# Substitutions in a nanobody against a MerR family regulator

The target is a MerR family transcriptional regulator from Spirochaetales, possibly just one domain of it: MTYSIGEVEELTGIKAHVLRYWEEVVPGFSPQKDLGGRRTYTQREVEIIFRLKYLINEKKFTAEGAGQQILEESQALEENADLIRQIHEARSELADTYLKLKRLSQACGQSAHTDSSEPQQHSSDA

The starting binder is a nanobody: QVQLQESGGGLVQAGGSLRLSCAASGSISRVKLWGWYRQAPGKQREFVAISYEETIAYAGSVKGRFTISRDNAKNTVYLQMNSLEPEDTAVYYCNVSVLYREYWGQGTQVTVSA

All structures here are models, so every effect on binding is a prediction rather than a measurement. Residues are numbered sequentially along each chain, not by an antibody scheme.

The site is mostly helical, centering on the target's Q43 to F50 and extending to M1, Y3 and L11 and to the stretch from I70 to E89. The binder's CDR1 residue L33 lies against the central helix, CDR2 meets target L11 and F50, and framework residues cover M1 and Y3. CDR3 runs along target Q43, R44 and E47 and reaches the later stretch.

Each mutant is built on and compared with the reference, the best design so far. Substitutions are always in the binder.

## 1. V98H and E102L

With V98H and E102L in CDR3, the mutant is expected to be a weaker binder. V98 only grazes target E47, whereas E102 rests against target Q43 and R44 and hydrogen-bonds to their backbone. Leucine's side chain cannot make those bonds, but the mutant has no reliable pose, and either substitution could be responsible.

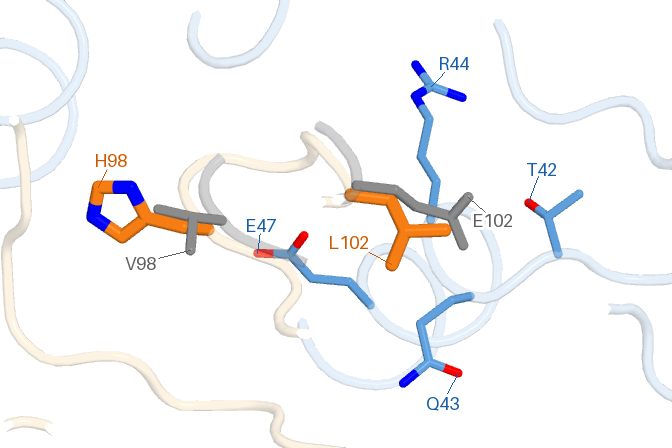
E102L and V98H are overlaid on the reference pose near target T42, Q43, R44 and E47, with old side chains gray, new ones orange and target residues blue. Dashes in these pictures mark polar contacts in a single prediction; the text goes by what most predictions agree on, which may be fewer bonds.

## 2. S29Y, S97N and V98W

Combining S29Y in CDR1 with S97N and V98W in CDR3 also gives a weaker predicted binder. S29 has no steady contact and V98 very little, while S97 sits against target Q43 and E47 and hydrogen-bonds to E47. Larger side chains may crowd the loops, though the model is too uncertain to show where.

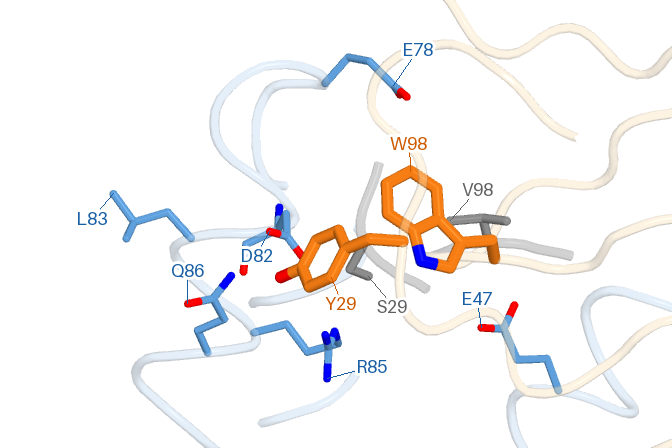
S29Y and V98W are laid onto the reference pose, with target E47, E78, D82 and R85.

## 3. L33M and Y52D

L33M in CDR1 and Y52D in CDR2 are expected to weaken binding. L33 lies against target Q43, V46, E47 and F50, and Y52 also meets F50. Aspartate puts a charge where an aromatic ring met another, a plausible cost, but its effect cannot be separated from the methionine's, and the new contacts are unresolved.

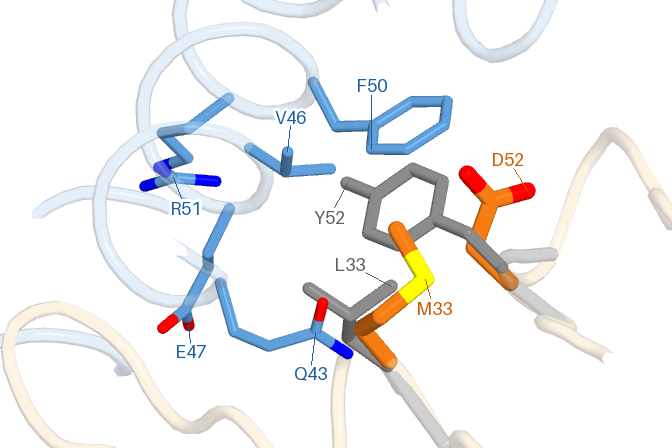
L33M and Y52D are superposed on the reference pose beside target Q43, V46, E47, F50 and R51.

## 4. T55S and A57L

The CDR2 mutant with T55S and A57L is expected to be a stronger binder. Serine keeps threonine's contact with target F50. Where A57 hardly reached target L11, leucine now rests on E7, E10 and L11. That added packing is the likelier source of the gain, although neither substitution is tested alone. Both carry forward into the new reference.

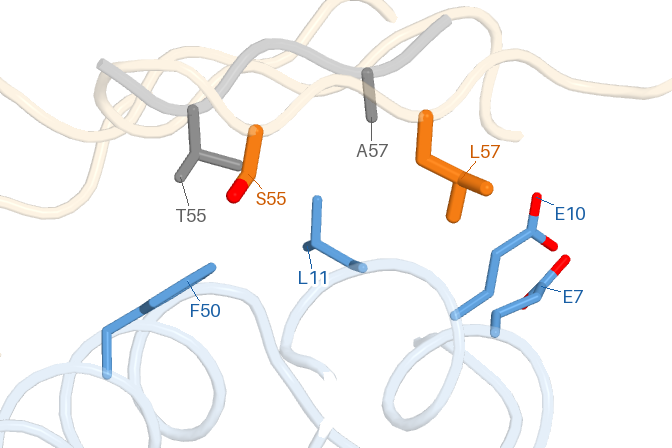
A57L and T55S are shown with target E7, E10, L11 and F50.

## 5. L99P

L99P in CDR3 makes for a much weaker predicted binder. In the reference, L99 touches target L77 and hydrogen-bonds through its backbone to target E47. Proline has no amide hydrogen and restricts the backbone, so it may disrupt that bond or the loop's shape. No dependable pose remains to confirm this.

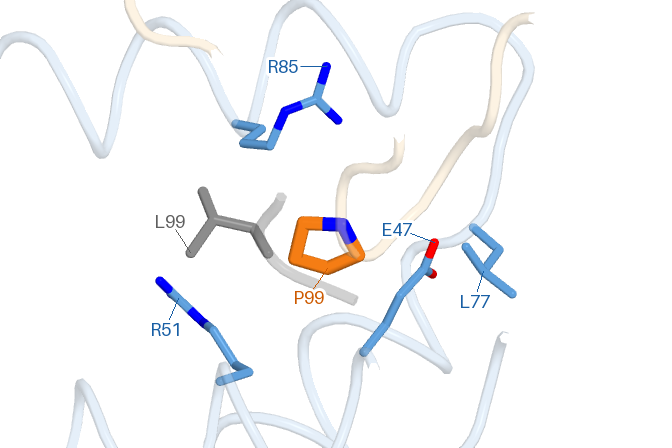
L99P is shown among target E47, R51, L77 and R85.

## 6. Y100I

With Y100I alone, the nanobody is expected to be a far weaker binder. This CDR3 tyrosine nestles among target R44, E47, I48, I70 and S74. Its backbone hydrogen-bonds to R44 and E47, and its side chain to E73. The mutant cannot be placed with confidence. Isoleucine is shorter, branched and has no hydroxyl, which suggests that a nonpolar side chain is not enough here.

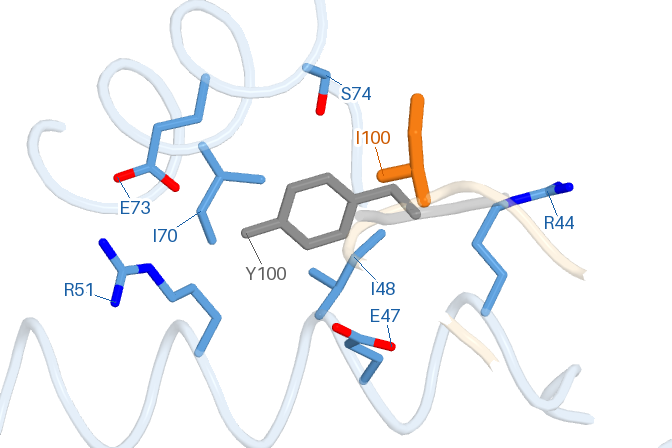
Y100I is drawn with target R44, E47, I48, R51, I70, E73 and S74.

## 7. L33F, G35R and L99M

Predicted binding falls sharply with L33F and G35R in CDR1 plus L99M in CDR3. L33 fits against target Q43, V46 and E47, and G35 just brushes Q43, so a ring and a long charged chain may find too little room. Methionine could in principle keep L99's backbone bond to E47. The uncertain model singles out none of them.

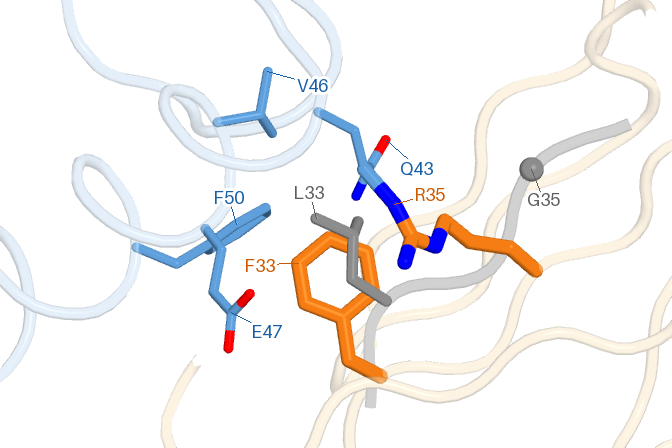
L33F and G35R appear beside target Q43, V46, E47 and F50.

## 8. S97T, V98I and Y100F

The CDR3 substitutions S97T, V98I and Y100F together give a much weaker predicted binder, with no trustworthy pose. Each is chemically modest. Threonine adds a methyl to the serine that bonds to target E47, isoleucine enlarges a marginal contact, and phenylalanine drops the hydroxyl that bonds to target E73. That hydroxyl may matter, but this mutant does not isolate it.

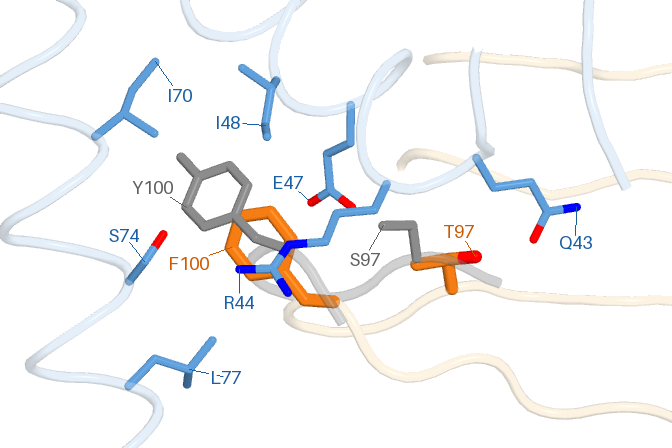
Y100F and S97T are shown with target Q43, R44, E47, I48, I70, S74 and L77.

## 9. S55Y, V98E and E102I

A stronger binder is expected from S55Y in CDR2 with V98E and E102I in CDR3. Y55 keeps the contact with target F50 and adds a hydrogen bond to target K53. E98, like valine, only skims target E47. I102 gives up glutamate's hydrogen bonds to target T42 and the backbone of Q43 and R44, and touches the latter two only lightly.

Nearby, the binder's S97 shifts its hydrogen bond from E47 to Q43, and both it and N95 lose their packing against Q43. The tyrosine's longer reach is a plausible source of the gain, but the credit cannot be divided from this mutant. All three substitutions enter the reference.

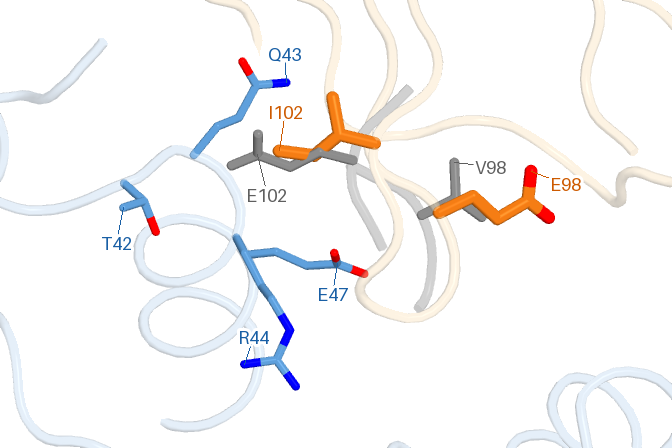
E102I and V98E are shown near target T42, Q43, R44 and E47.

## 10. N95I, L99F and Y100P

With N95I, L99F and Y100P in CDR3, the mutant is expected to be a far weaker binder. Isoleucine cannot reproduce N95's hydrogen bond to target Q43. Proline removes Y100's ring and alters the backbone where residues 99 and 100 grip target E47 and R44. Any of these losses might explain why the model finds no settled pose.

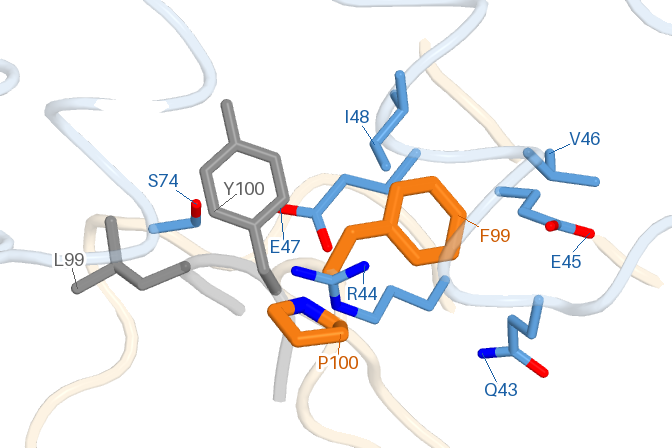
Y100P and L99F are overlaid on the reference pose, with target Q43 to I48 and S74.

## 11. S29Q and L99E

Pairing S29Q in CDR1 with L99E in CDR3 greatly weakens predicted binding and leaves the pose unresolved. S29 makes no lasting contact, while L99 bonds through its backbone to target E47. A glutamate so near E47 could be repelled, though a contribution from S29Q cannot be excluded.

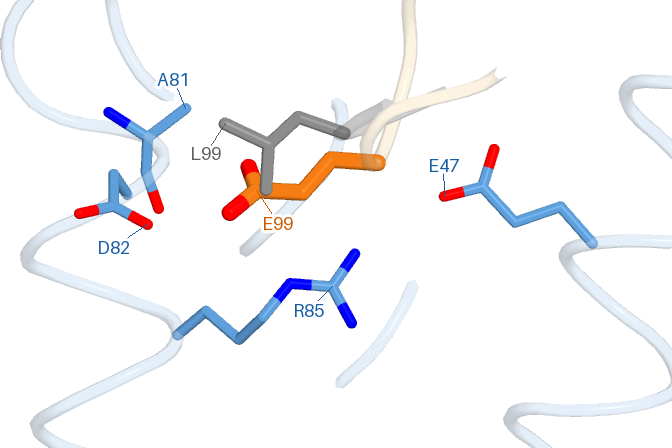
L99E is laid onto the reference pose near target E47, A81, D82 and R85.

## 12. Y52N and R101Y

The mutant carrying Y52N in CDR2 and R101Y in CDR3 is expected to be a much weaker binder. Asparagine takes away the ring that meets target F50. R101 only grazes target E47 in this reference, but it pairs with target E78 in the starting model, so its charge may count too. The new contacts cannot be read reliably.

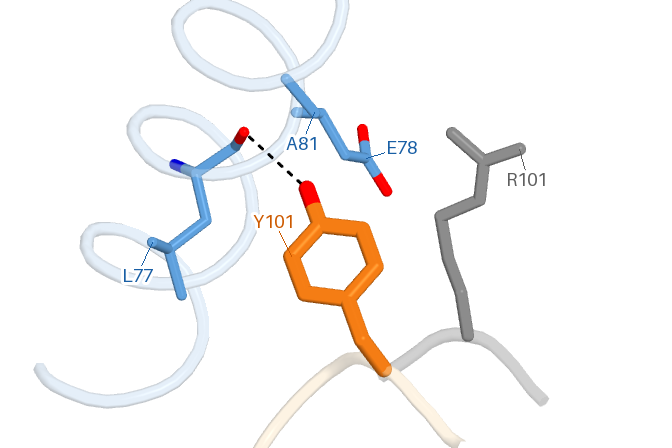
R101Y is shown beside target L77, E78 and A81.

## 13. L33F and Y55V

L33F in CDR1 with Y55V in CDR2 yields a far weaker predicted binder, again without a secure pose. Phenylalanine adds bulk where L33 meets target Q43, V46 and E47. Valine offers target F50 less surface and cannot hydrogen-bond to K53. Both mutants containing L33F fare badly, but each also carries other changes.

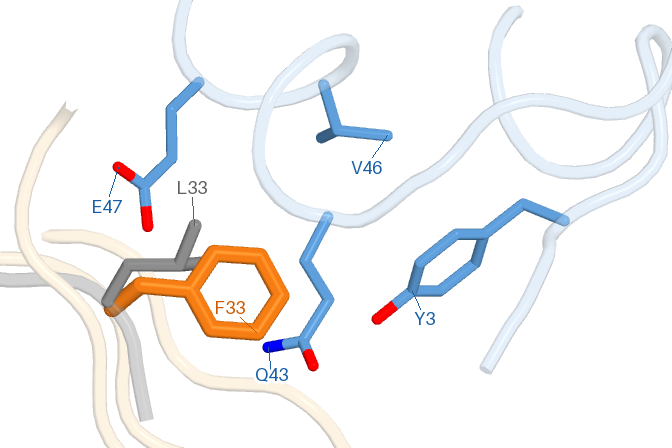
L33F is drawn with target Y3, Q43, V46 and E47.

## 14. Y103F

With Y103F at the end of CDR3, the nanobody is expected to bind about as well as the reference. The tyrosine has no steady target contact and the phenylalanine only brushes target E78, so the hydroxyl appears dispensable. The reference keeps Y103.

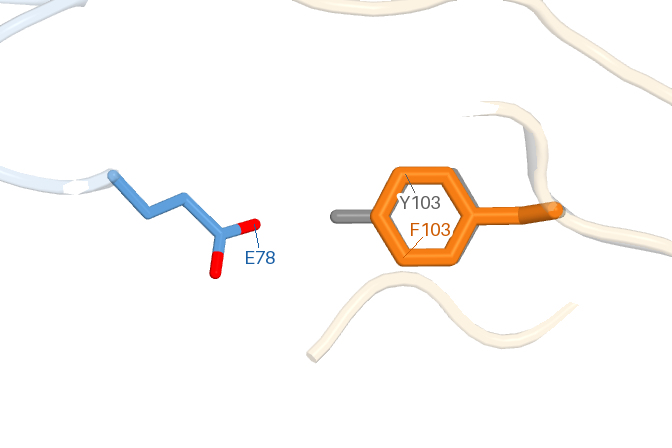
Y103F is shown near target E78.

## 15. L33Q, Y52W and N95L

A much weaker binder is predicted when L33Q, Y52W and N95L change all three CDRs. Glutamine makes L33's contact with target V46 and its neighbors polar, tryptophan enlarges the ring at target F50, and leucine forfeits N95's hydrogen bond to target Q43. With no credible pose, their separate costs are unknown.

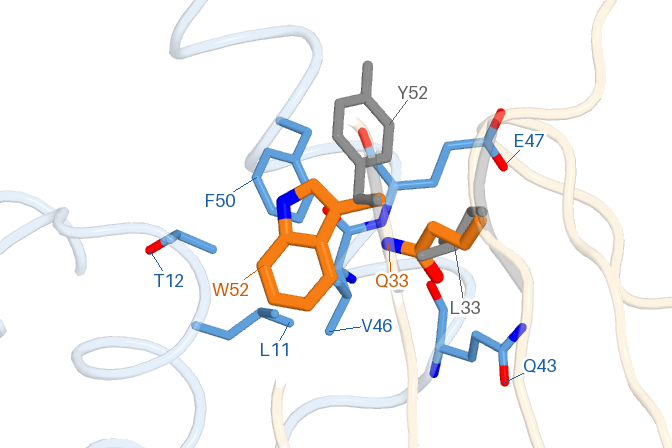
L33Q and Y52W are superposed on the reference pose, with target L11, T12, Q43, V46, E47 and F50.

## 16. S97R and L99A

S97R and L99A in CDR3 are expected to weaken binding greatly. The small S97 hydrogen-bonds to target Q43, and arginine may not fit there, despite the acidic E47 nearby. Alanine keeps a backbone able to bond to E47 but loses most of leucine's bulk. The model is too uncertain to decide between these explanations.

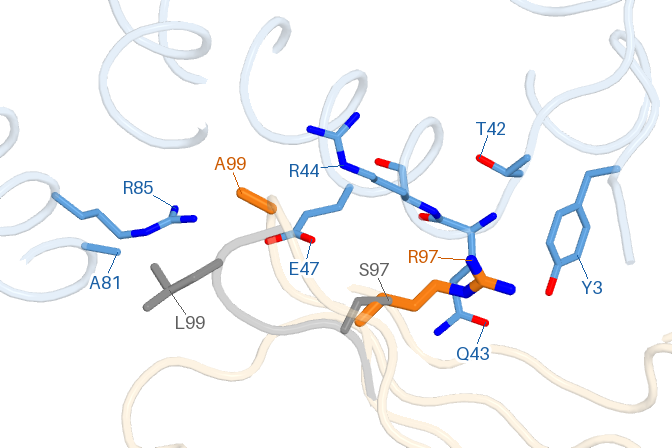
S97R and L99A are overlaid on the reference pose near target Y3, Q43, R44, E47, A81 and R85.

## 17. V96N, S97E and Y100M

The CDR3 mutant with V96N, S97E and Y100M is expected to be a far weaker binder, and its placement is unclear. V96 scarcely touches target Q43, S97 bonds to it, and Y100 reaches from target R44 to S74. Glutamate brings negative charge toward target E47, and methionine lacks both ring and hydroxyl. The result fits a need for tyrosine at 100 without isolating it.

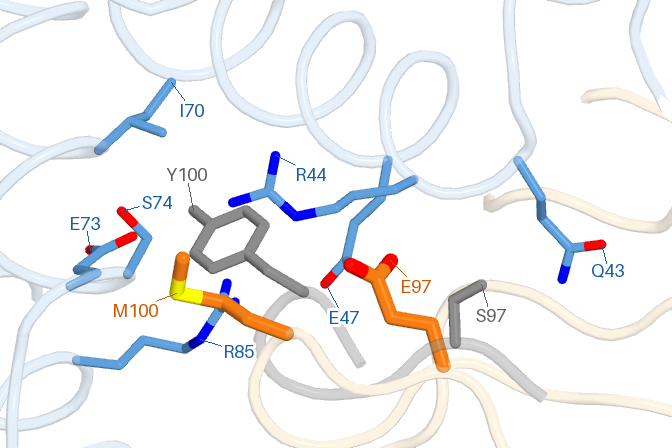
Y100M and S97E are laid onto the reference pose among target Q43, R44, E47, I70, E73, S74 and R85.

## 18. L57K

L57K in CDR2 on its own gives a much weaker predicted binder. L57 rests on target E7, E10 and L11. Lysine might seem to suit the glutamates, yet no convincing pose emerges. Together with the earlier gain that included A57L, this suggests that the position needs nonpolar packing more than a complementary charge.

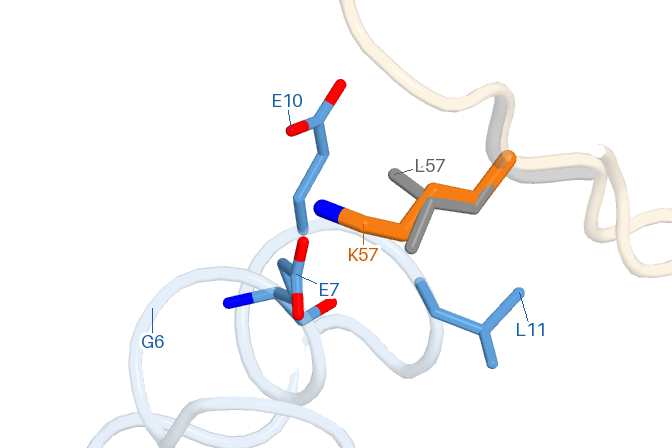
L57K is shown with target G6, E7, E10 and L11.

## 19. E98V

E98V, which restores the starting residue in CDR3, is expected to make a stronger binder. Both side chains only graze target E47, so the contacts do not explain the gain, though removing a negative charge near E47 may help. The result implies that mutant 9 improves through S55Y, E102I or both, despite V98E. The valine is kept.

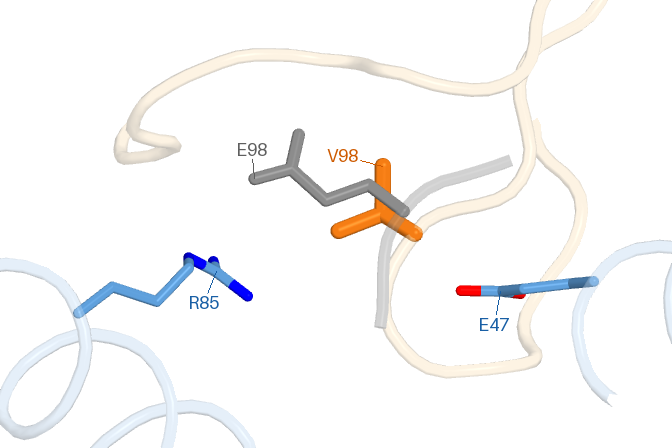
E98V is shown near target E47 and R85.

## The resulting design

Mutant 19 is the best design overall: QVQLQESGGGLVQAGGSLRLSCAASGSISRVKLWGWYRQAPGKQREFVAISYEEYILYAGSVKGRFTISRDNAKNTVYLQMNSLEPEDTAVYYCNVSVLYRIYWGQGTQVTVSA

It differs from the start by T55Y, A57L and E102I and is expected to be a far stronger binder, although its modeled interface is only moderately confident. In that model Y55 also reaches target L11, framework K63 forms a salt bridge with target E10, and R101 pairs with target E78.

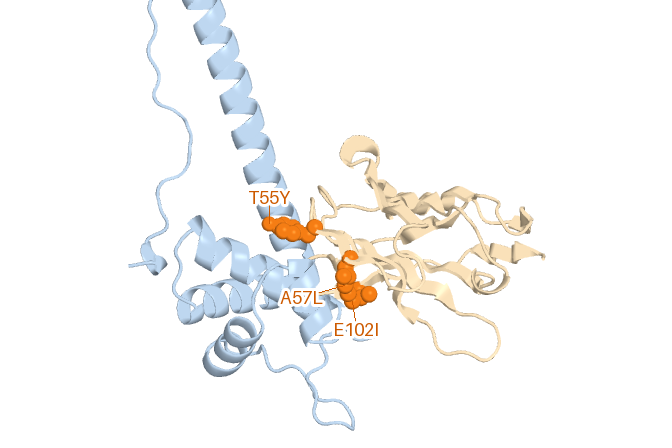
The final complex has the target in pale blue and the binder in pale orange, with side chains that differ from the start as orange spheres.

## What this target wants

The predictions favor a CDR3 whose backbone at 99 and 100 hydrogen-bonds to target E47 and R44, with leucine at 99 and tyrosine at 100 reaching toward I48, I70 and E73. In CDR2 they favor leucine at 57 against target E7, E10 and L11. These positions have the clearest support, since L99P, Y100I and L57K each cause a large predicted loss alone. Valine is preferred to glutamate at 98, and 103 accepts either tyrosine or phenylalanine.

Combined substitutions give more tentative support to tyrosines at 52 and 55 around target F50, leucine at 33 against V46, small polar residues at 95 and 97 near Q43, and arginine at 101. Isoleucine is accommodated at 102. Framework Y37 and F47 cover the target's N-terminus but remain untested.

The predictions argue against proline at 99, a smaller aliphatic residue at 100, lysine at 57 and, less firmly, added bulk or negative charge where the binder meets target Q43 and E47.